The starting design is an 85-residue minibinder, two long helices heavy in glutamate and lysine, modelled against a DUF385 domain-containing protein from Actinomycetes.

Target sequence: MGTETKPAGRPAGRAQKLRVQGLVNAISRAALSTPGVAKGIGQNLILLYVYGRKSGKRYAIPIAYMAHDGKILIGTQFGWSRNLRTGDPIQVRYKGKLRSADVEVVTDPDRVAELYTVMCRKNHAFANFHAIGFDSSGEPDADAVRAAVEQGARAILLTPQVG
Starting binder: SKKKKKRLIKLILEEIIKGLRRQAEELYEEKVEKKRELKKKIKGMSEEEVEEEEEEIDMEMEQELEILFQFKMFFEEFLEKVSKQ

The two are predicted to dock like this:
Amino acid sequence: MGTETKPAGRPAGRAQKLRVQGLVNAISRAALSTPGVAKGIGQNLILLYVYGRKSGKRYAIPIAYMAHDGKILIGTQFGWSRNLRTGDPIQVRYKGKLRSADVEVVTDPDRVAELYTVMCRKNHAFANFHAIGFDSSGEPDADAVRAAVEQGARAILLTPQVG
Amino acid sequence: SKKKKKRLIKLILEEIIKGLRRQAEELYEEKVEKKRELKKKIKGMSEEEVEEEEEEIDMEMEQELEILFQFKMFFEEFLEKVSKQ
């Protein structure tokens, strides 16, 4: 298992990449472990605890969320989301507190597209991340939204359980 | 001056965003390489075992990729706000 790969690049570029990566990792840990510390960074982040099916290893996945119809709305194209199932609660760290949350994975492609449109309206950086531009009316580009859904974009709704 | 500080802040934010994008690209390539190395070993592994190993590679690498992308999105929003002032 050869897991280490030298980055392509000159020595100066490598040193710069290592410093930025170290800084990002340190900031991420601080923001996700401490409510309100990184006010502009962690303000709308939720930490999901997701388990590998083979290893049983717990992964801590930080992701931006939005309030939507009284629930927590999340969107991602990454494969870790395949380990979430409707009806199987997960542990989350939400607003600094460890909570159990009910999970709904949205399956209807039209509903996913609607939710992505909502998320793109509210967060332009989210739209850029998913390669979703805006049309001449200022609305998220419907063809780009559909393309993201076809490429595996998932929408998840979380409801923290009353504790 | 305020114009000079604004221009400097924008340049710093742009470099941070570029660095995060490059790191994300490198991690994605590492994920692809790990999966390629797995395929060299698949003799003697069932389809289910291969899927499970690929899932673990995805979970490990995507945990880090999500962190990078959340920070990149944060700095992109900050750059947008600075640019509108």
């Amino acid at each position: 298992m050869g897991t280490e790969t030298k980055p392509a690049g000159r020595p100066a570029g490598r040193a710069q990449k290592l410093r930025v990566q170290g800084l990002v990792n340190a900031i991420s840990r601080a923001a996700l472990s401490t409510p309100g510390v990184a006010k502009g960074i962690g303000q709308n982040l939720i930490l999901l605890y997701v388990y590998g099916r083979k290893s049983g290893k717990r992964y801590a996945i930080p992701i931006a969320y939005m309030a939507h119809d009284g629930k927590i709305l999340i969107g991602t194209q990454f494969g870790w989301s395949r380990n979430l199932r409707t009806g199987d609660p997960i542990q989350v760290r939400y607003k600094g507190k460890l909570r159990s949350a009910d999970v709904e994975v949205v399956t209807d492609p039209d509903r996913v597209a609607e939710l992505y449109t909502v998320m793109c309206r509210k967060n332009h950086a989210f739209a850029n991340f998913h390669a979703i531009g805006f049309d001449s009316s200022g609305e998220p580009d419907a063809d780009a939204v559909r393309a993201a859904v076809e490429q595996g974009a998932r929408a998840i709704l979380l409801t923290p359980q009353v504790g | 001056s305020k114009k000079k500080k604004k221009r400097l802040i924008k340049l710093i934010l742009e470099e941070i965003i570029k660095g995060l994008r490059r790191q994300a690209e490198e991690l994605y390539e590492e994920k692809v390489e790990k999966k390629r190395e797995l395929k060299k070993k698949i003799k003697g592994m069932s389809e289910e075992e291969v899927e499970e190993e690929e899932e673990e590679i995805d979970m490990e690498m995507e945990q880090e990729l999500e962190i990078l992308f959340q920070f990149k999105m944060f700095f992109e929003e900050f750059l947008e706000k600075v640019s509108k002032q």

Helix 2 of the binder does most of the work. Its Glu55, Glu56 and Glu62 hydrogen-bond around the target's 53-55 loop and the backbone of Gly79 and Trp80. Further along, Phe69, Phe71, Met73 and Phe74 lie against greasy target side chains such as Ile27, Ile41 and Phe129. Helix 1 adds a few contacts near the target's Lys17, Val20 and Val24. The structures are computer models, and every effect on binding given here is a calculated estimate, not a lab measurement. Each trial is compared with the reference, meaning the best design so far.

Trial 1: with E62I, binding is predicted to weaken severely. Glu62 sits against the target's Phe78, Gly79 and Trp80 and hydrogen-bonds to the backbone of the last two. The model finds no reliable placement for the isoleucine version. The likely reason is that isoleucine cannot make those hydrogen bonds. The reference stays the starting design.

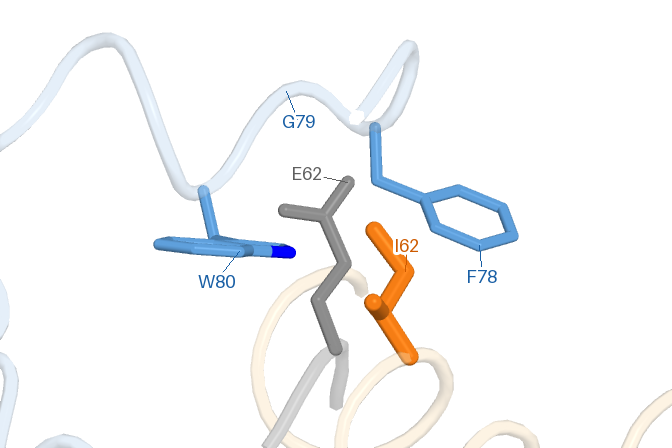
E62I with target residues Phe78, Gly79 and Trp80; the old side chain is gray, the new one orange and the target blue. Only one of the repeated predictions is pictured each time, with dashes for its possible hydrogen bonds; the text counts only contacts that most of the models share.

Trial 2: versus the reference, E56I is predicted to bind better. Glu56 hydrogen-bonds to Ser55 and Tyr59 of the target; Ile56 instead rests on Ser55 and Lys57. The pose shifts, and binder Glu55 now reaches the backbone of Lys54 and Ser55, while Glu53 and Asp58 lose their salt bridges to Lys54 and Arg82. Removing one negative charge from a crowded acidic stretch may help. E56I becomes the reference.

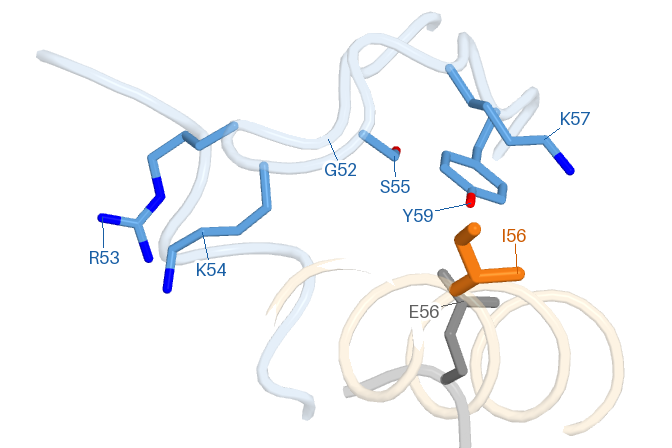
E56I with target residues Gly52, Arg53, Lys54, Ser55, Lys57 and Tyr59.

Trial 3: E52A is likely a wash, with no clear predicted change. Glu52 lies against the target's Lys54 and Ser55, and the smaller alanine still touches both. The pose moves a little, and the binder's Phe71 trades the target's Leu32 for Ile27 and Ser28. The glutamate's charge probably contributes little here. The reference is unchanged.

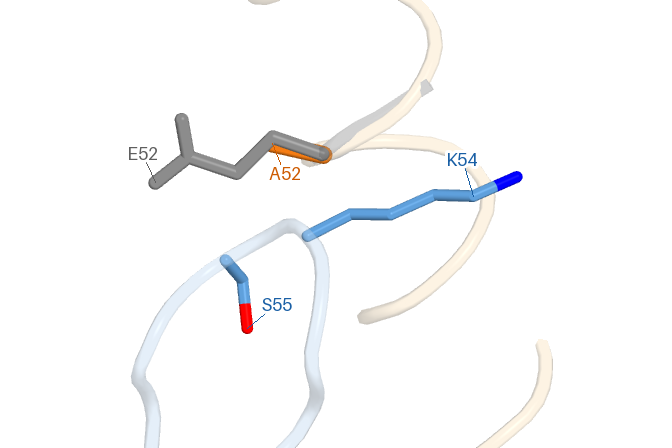
E52A with target residues Lys54 and Ser55, the old binder laid onto the new pose.

Trial 4: E55P. Predicted outcome: loss of affinity. Glu55 hydrogen-bonds to the backbone of the target's Arg53, Lys54 and Ser55, and to Ser55's side chain. Pro55 keeps no lasting contact with the target, and neighboring Ile56 loses Ser55 and Lys57 as the pose shifts. Proline has no side-chain group for hydrogen bonding and tends to disrupt helices, which probably explains the loss. The reference stands.

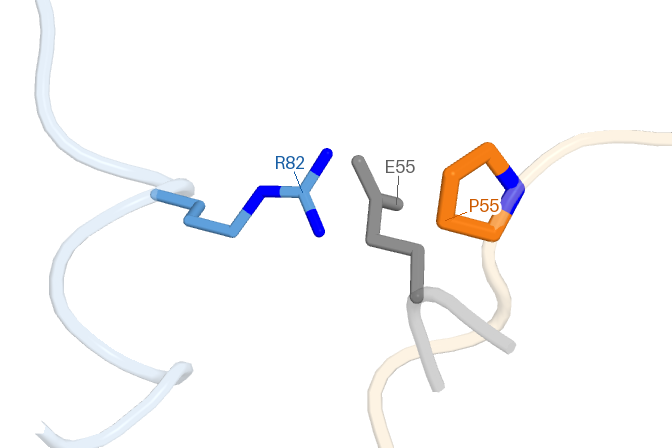
E55P with target residue Arg82, the old binder laid onto the new pose.

Trial 5: with E55N, E62Q, Q70V and F74V together, binding is predicted to weaken severely. In the reference, Glu55 holds the target's 53-55 loop, Glu62 the backbone of Gly79 and Trp80, and Gln70 the backbone of Ala64, while Phe74 sits against Val37, Gly40 and Ile41. The model cannot place the variant reliably, so there are no new contacts to compare and the blame cannot be divided. The reference stays put.

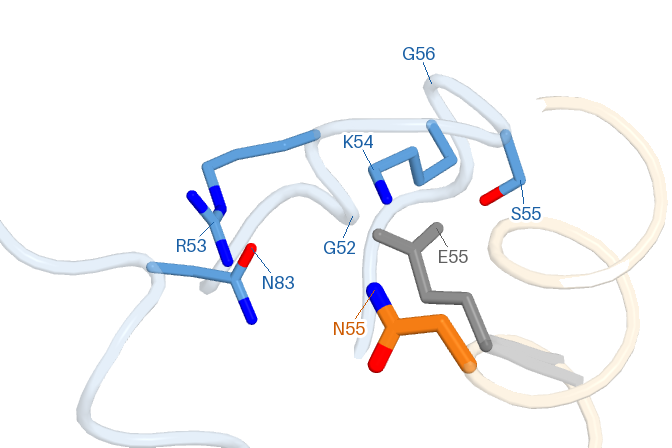
E55N, the variant laid onto the earlier design's pose, with target residues Gly52, Arg53, Lys54, Ser55, Gly56 and Asn83.

Trial 6: versus the reference, E55D with M73I is predicted to bind worse. Asp55 keeps every contact Glu55 made with the loop. Ile73 still touches the target's Ala125 but exchanges Phe126 for Phe129. Elsewhere, the binder's Gln63 loses Ala60 and its Glu80 loses a hydrogen bond to His124. These modest changes don't show which replacement is responsible. The pair is not carried forward.

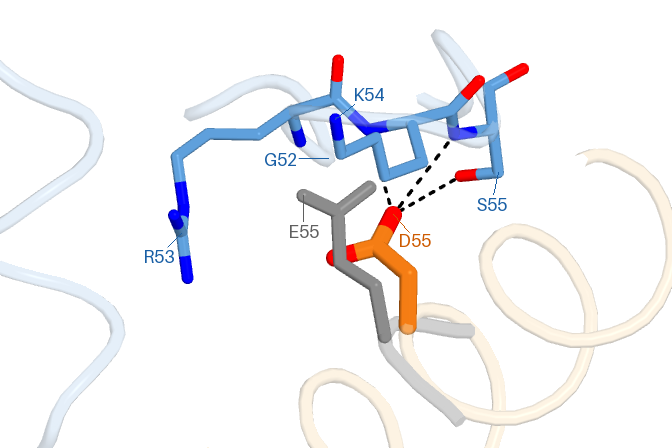
E55D with target residues Gly52, Arg53, Lys54 and Ser55, the old binder laid onto the new pose.

Trial 7: E51D plus F69E is likely a wash, with no clear predicted change. Glu51 has a salt bridge with the target's Lys54; Asp51 only touches it. Phe69 lies against the target's Phe78 and Phe129, and Glu69 keeps just Phe129. The binder's Glu60 also loses its salt bridge to Lys57, while Met59 gains Val50. The contacts don't explain why these losses cost so little. The reference remains.

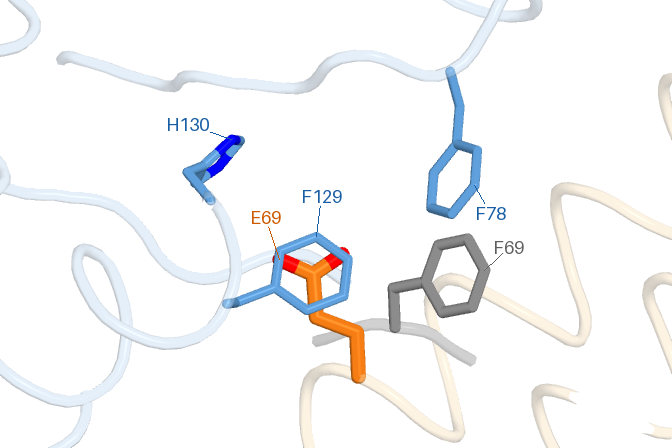
F69E with target residues Phe78, Phe129 and His130.

Trial 8: E30S plus F69A. Predicted outcome: gain of affinity. Residue 30, on helix 1, has no lasting target contact before or after. Ala69 keeps the target's Phe129 but gives up Phe78, and the binder's Glu62 loses its hydrogen bond to Gly79's backbone. The gain therefore comes despite fewer contacts; a bulky ring at 69 may simply not be needed. Neither replacement is tested alone. The pair joins E56I in the new reference.

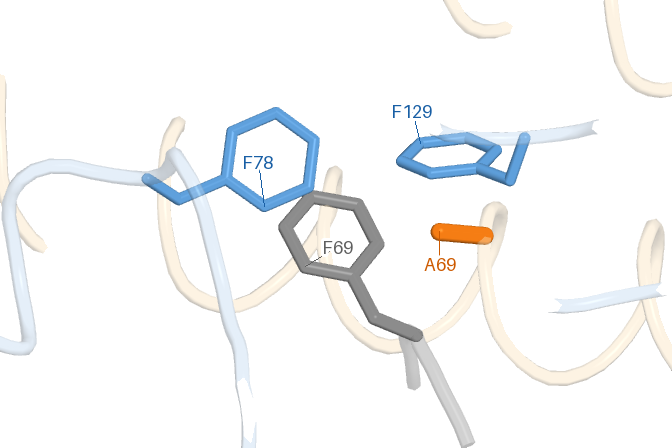
F69A with target residues Phe78 and Phe129.

Trial 9: with F75M, binding is predicted to hold steady. Neither Phe75 nor Met75 has a lasting contact with the target, which fits the flat result. Two nearby contacts disappear, the binder's Gln70 with Leu45 and its Phe74 with Val37. The reference keeps Phe75.

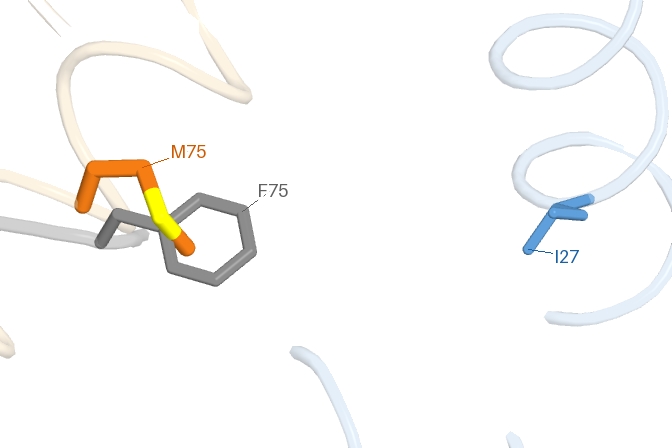
F75M with target residue Ile27.

Trial 10: versus the reference, the set Q23R, E26D, L65I and F71W is predicted to bind worse. Arg23 only grazes the target's Gln21, and Asp26 touches nothing, as Glu26 did. Ile65 stays on the target's Phe78 like the leucine before it. The clearest change is at 71, where phenylalanine sits on Ile27 and the larger tryptophan moves to Leu32 and Ile41. Its size may be a poor fit, but the four are not separated. The set is dropped.

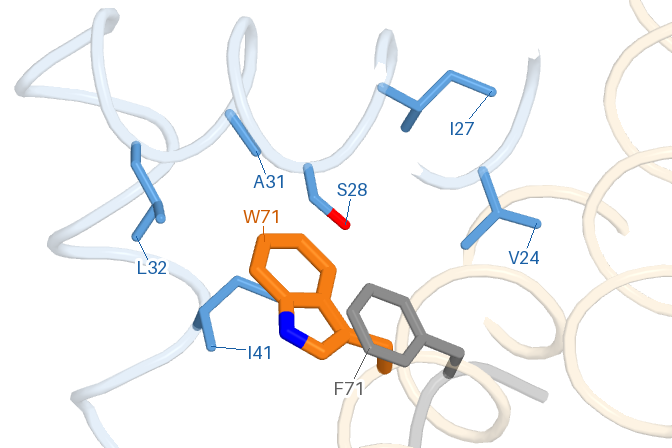
F71W with target residues Val24, Ile27, Ser28, Ala31, Leu32 and Ile41.

Trial 11: L68V plus F78M is likely a wash, with no clear predicted change. Both positions are on the binder's helix 2, and neither has a lasting target contact before or after. Swapping one greasy side chain for another away from the interface would be expected to matter little. The reference is unchanged.

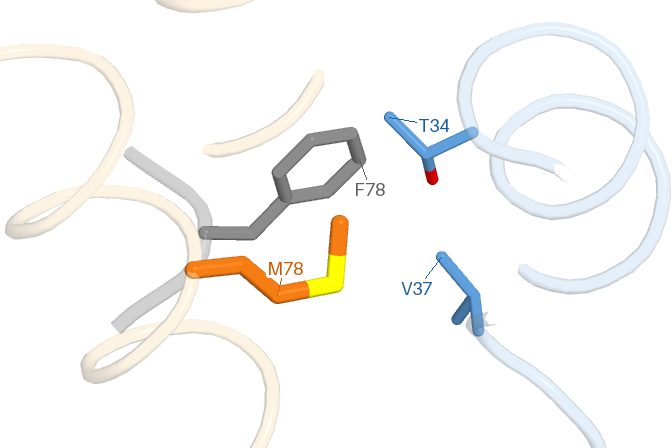
F78M with target residues Thr34 and Val37.

Trial 12: E55N, this time alone. Predicted outcome: severe loss of affinity. Glu55's hydrogen bonds to the backbone of the target's Arg53, Lys54 and Ser55, and to Ser55's side chain, all vanish. Asn55 makes one to the target's Asn83 instead. The binder's Ile56 also loses Ser55. Asparagine is shorter and uncharged, so the missing acid is the likely cause. The reference keeps Glu55.

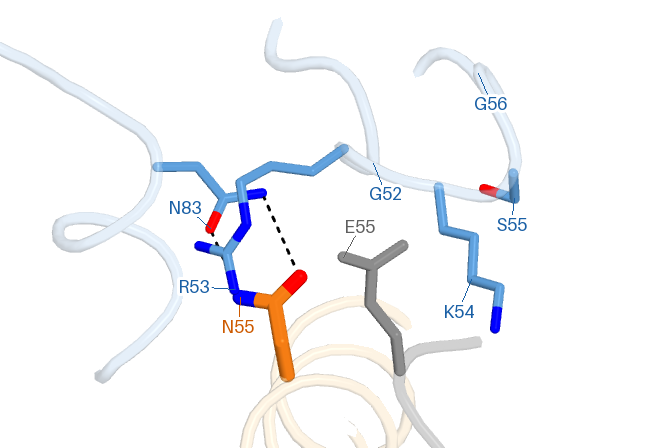
E55N with target residues Gly52, Arg53, Lys54, Ser55, Gly56 and Asn83.

Trial 13: with E26F, L27I, Y28L and F74M, binding is predicted to hold steady. Phe26 gains the target's Lys17, Ile27 touches nothing, and Leu28 gives up a glancing contact with the target's Phe78. Met74 keeps Ile41 but loses Val37. The small gains and losses may offset one another. None of the four is carried forward.

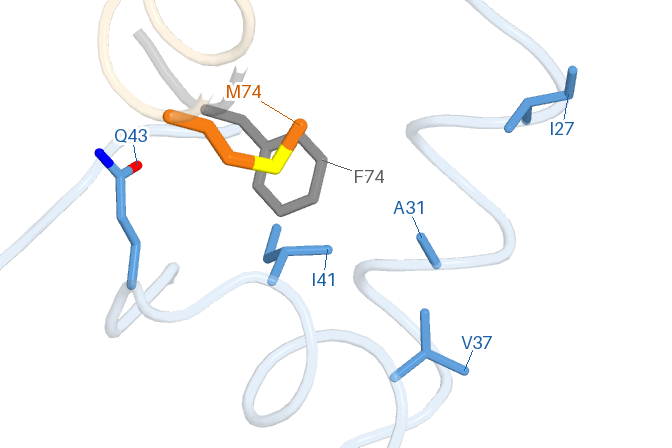
F74M with target residues Ile27, Ala31, Val37, Ile41 and Gln43.

Trial 14: versus the reference, L27I, I67K, F74G and F78L together are predicted to bind equally well. Lys67 stays on the target's Pro62 but loses Val24, and Gly74 merely grazes Ile41 and Gln43. Binder Ile27 touches Leu32, while binder Leu78 touches nothing. The pose shifts, bringing Glu15 and Ile16 of helix 1 onto Val20 and Val24, which may compensate. The reference stays.

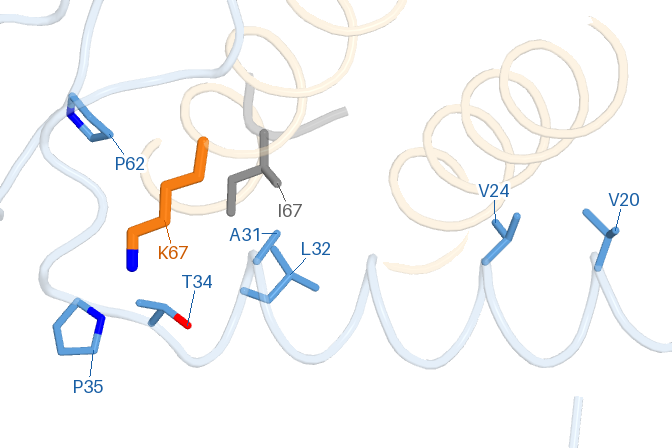
I67K with target residues Val20, Val24, Ala31, Leu32, Thr34, Pro35 and Pro62.

Trial 15: the set E52A, E55D, E76A and F78L is likely an improvement. Ala52 moves from the target's Lys54 to Ser55. Asp55 keeps its hydrogen bonds to the loop. Ala76 loses one to Asn128, and binder Leu78 remains clear of the target. With the pose shift, Ala69 reaches the target's Phe78 and Lys72 reaches Phe129. Having fewer crowded acids may help, though no single replacement can claim the gain. All four enter the reference.

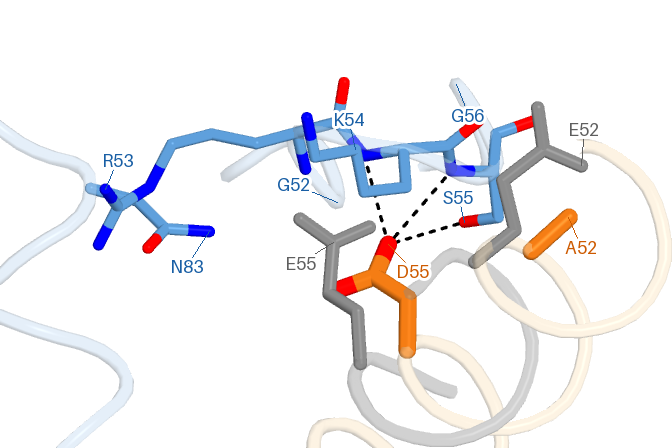
E55D and E52A with target residues Gly52, Arg53, Lys54, Ser55, Gly56 and Asn83.

Trial 16: E62D plus K72Y. Predicted outcome: loss of affinity. Asp62 still hydrogen-bonds to the backbone of the target's Gly79 and adds Trp80's. Tyr72 keeps Phe129 and gains a hydrogen bond to Asn128. The binder's Ala52 loses Ser55. On contacts alone this looks favorable, so they don't explain the drop. The reference keeps Glu62 and Lys72.

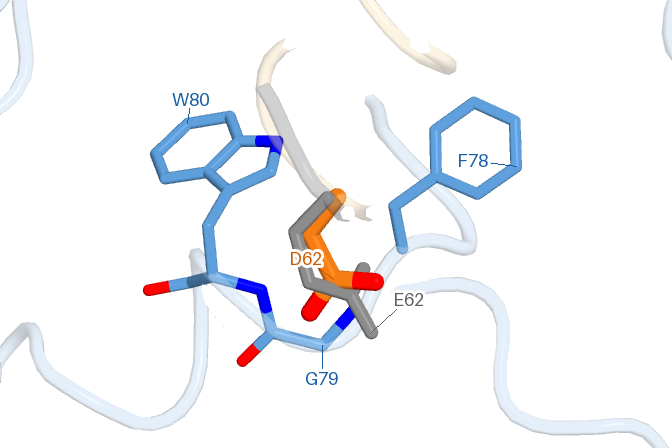
E62D with target residues Phe78, Gly79 and Trp80.

Trial 17: with I9A, binding is predicted to hold steady. Residue 9, on helix 1, has no lasting target contact as either isoleucine or alanine, so a flat result is unsurprising. The reference keeps Ile9.

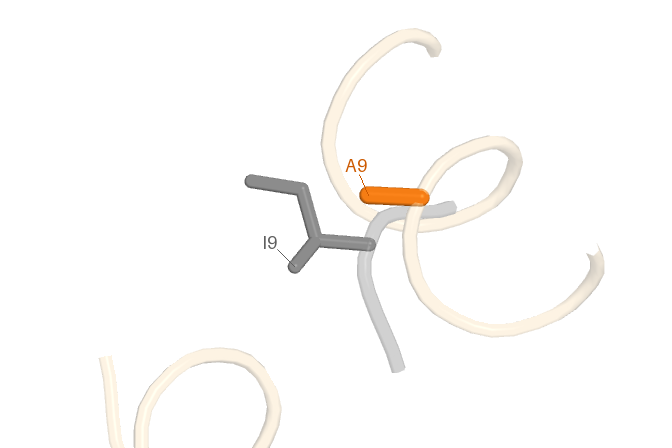
I9A, with no target residue close enough to be drawn.

The overall best is therefore the design from trial 15, carrying E30S, E52A, E55D, E56I, F69A, E76A and F78L. It is predicted to bind far better than the start.

Final binder: SKKKKKRLIKLILEEIIKGLRRQAEELYESKVEKKRELKKKIKGMSEEEVEAEEDIIDMEMEQELEILAQFKMFFAELLEKVSKQ

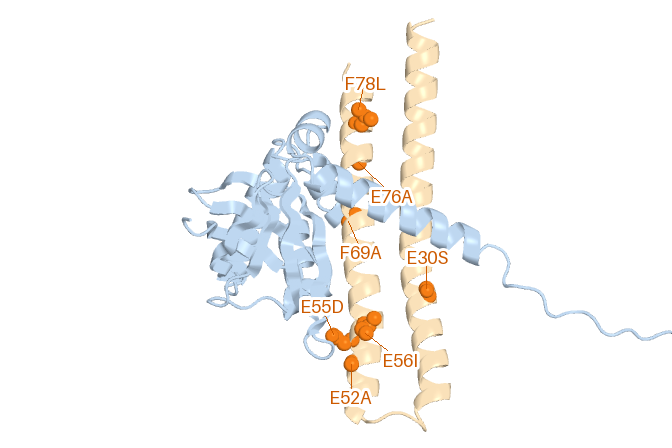
The whole final complex, target pale blue and binder pale orange, with side chains that differ from the start as orange spheres.

As for what this target wants, the predictions favor a helix with an acid at 55 facing the target's 53-55 loop. Asparagine and proline both fail there alone; aspartate appears in one losing and one winning combination, so its rank against glutamate is open. At 62, keep glutamate for the backbone of Gly79 and Trp80: isoleucine fails badly alone, and glutamine and aspartate appear only in losing combinations. At 56, isoleucine is the one gain seen in isolation.

The greasy end favors moderate side chains: alanine at 69, phenylalanine at 71 and methionine at 73, all with the doubt that comes from combined replacements. Position 74 looks more forgiving, since methionine and glycine there sit in neutral sets, though valine appears only in a failing one. The binder's Gln63 and Glu66 hydrogen-bond to Ala60's backbone and to Thr76 and Trp80; they are untested, so leaving them alone is the cautious choice. Avoid losing the acid at 55 or putting a greasy residue at 62, and expect little from positions that never touch the target, such as 9 and 75.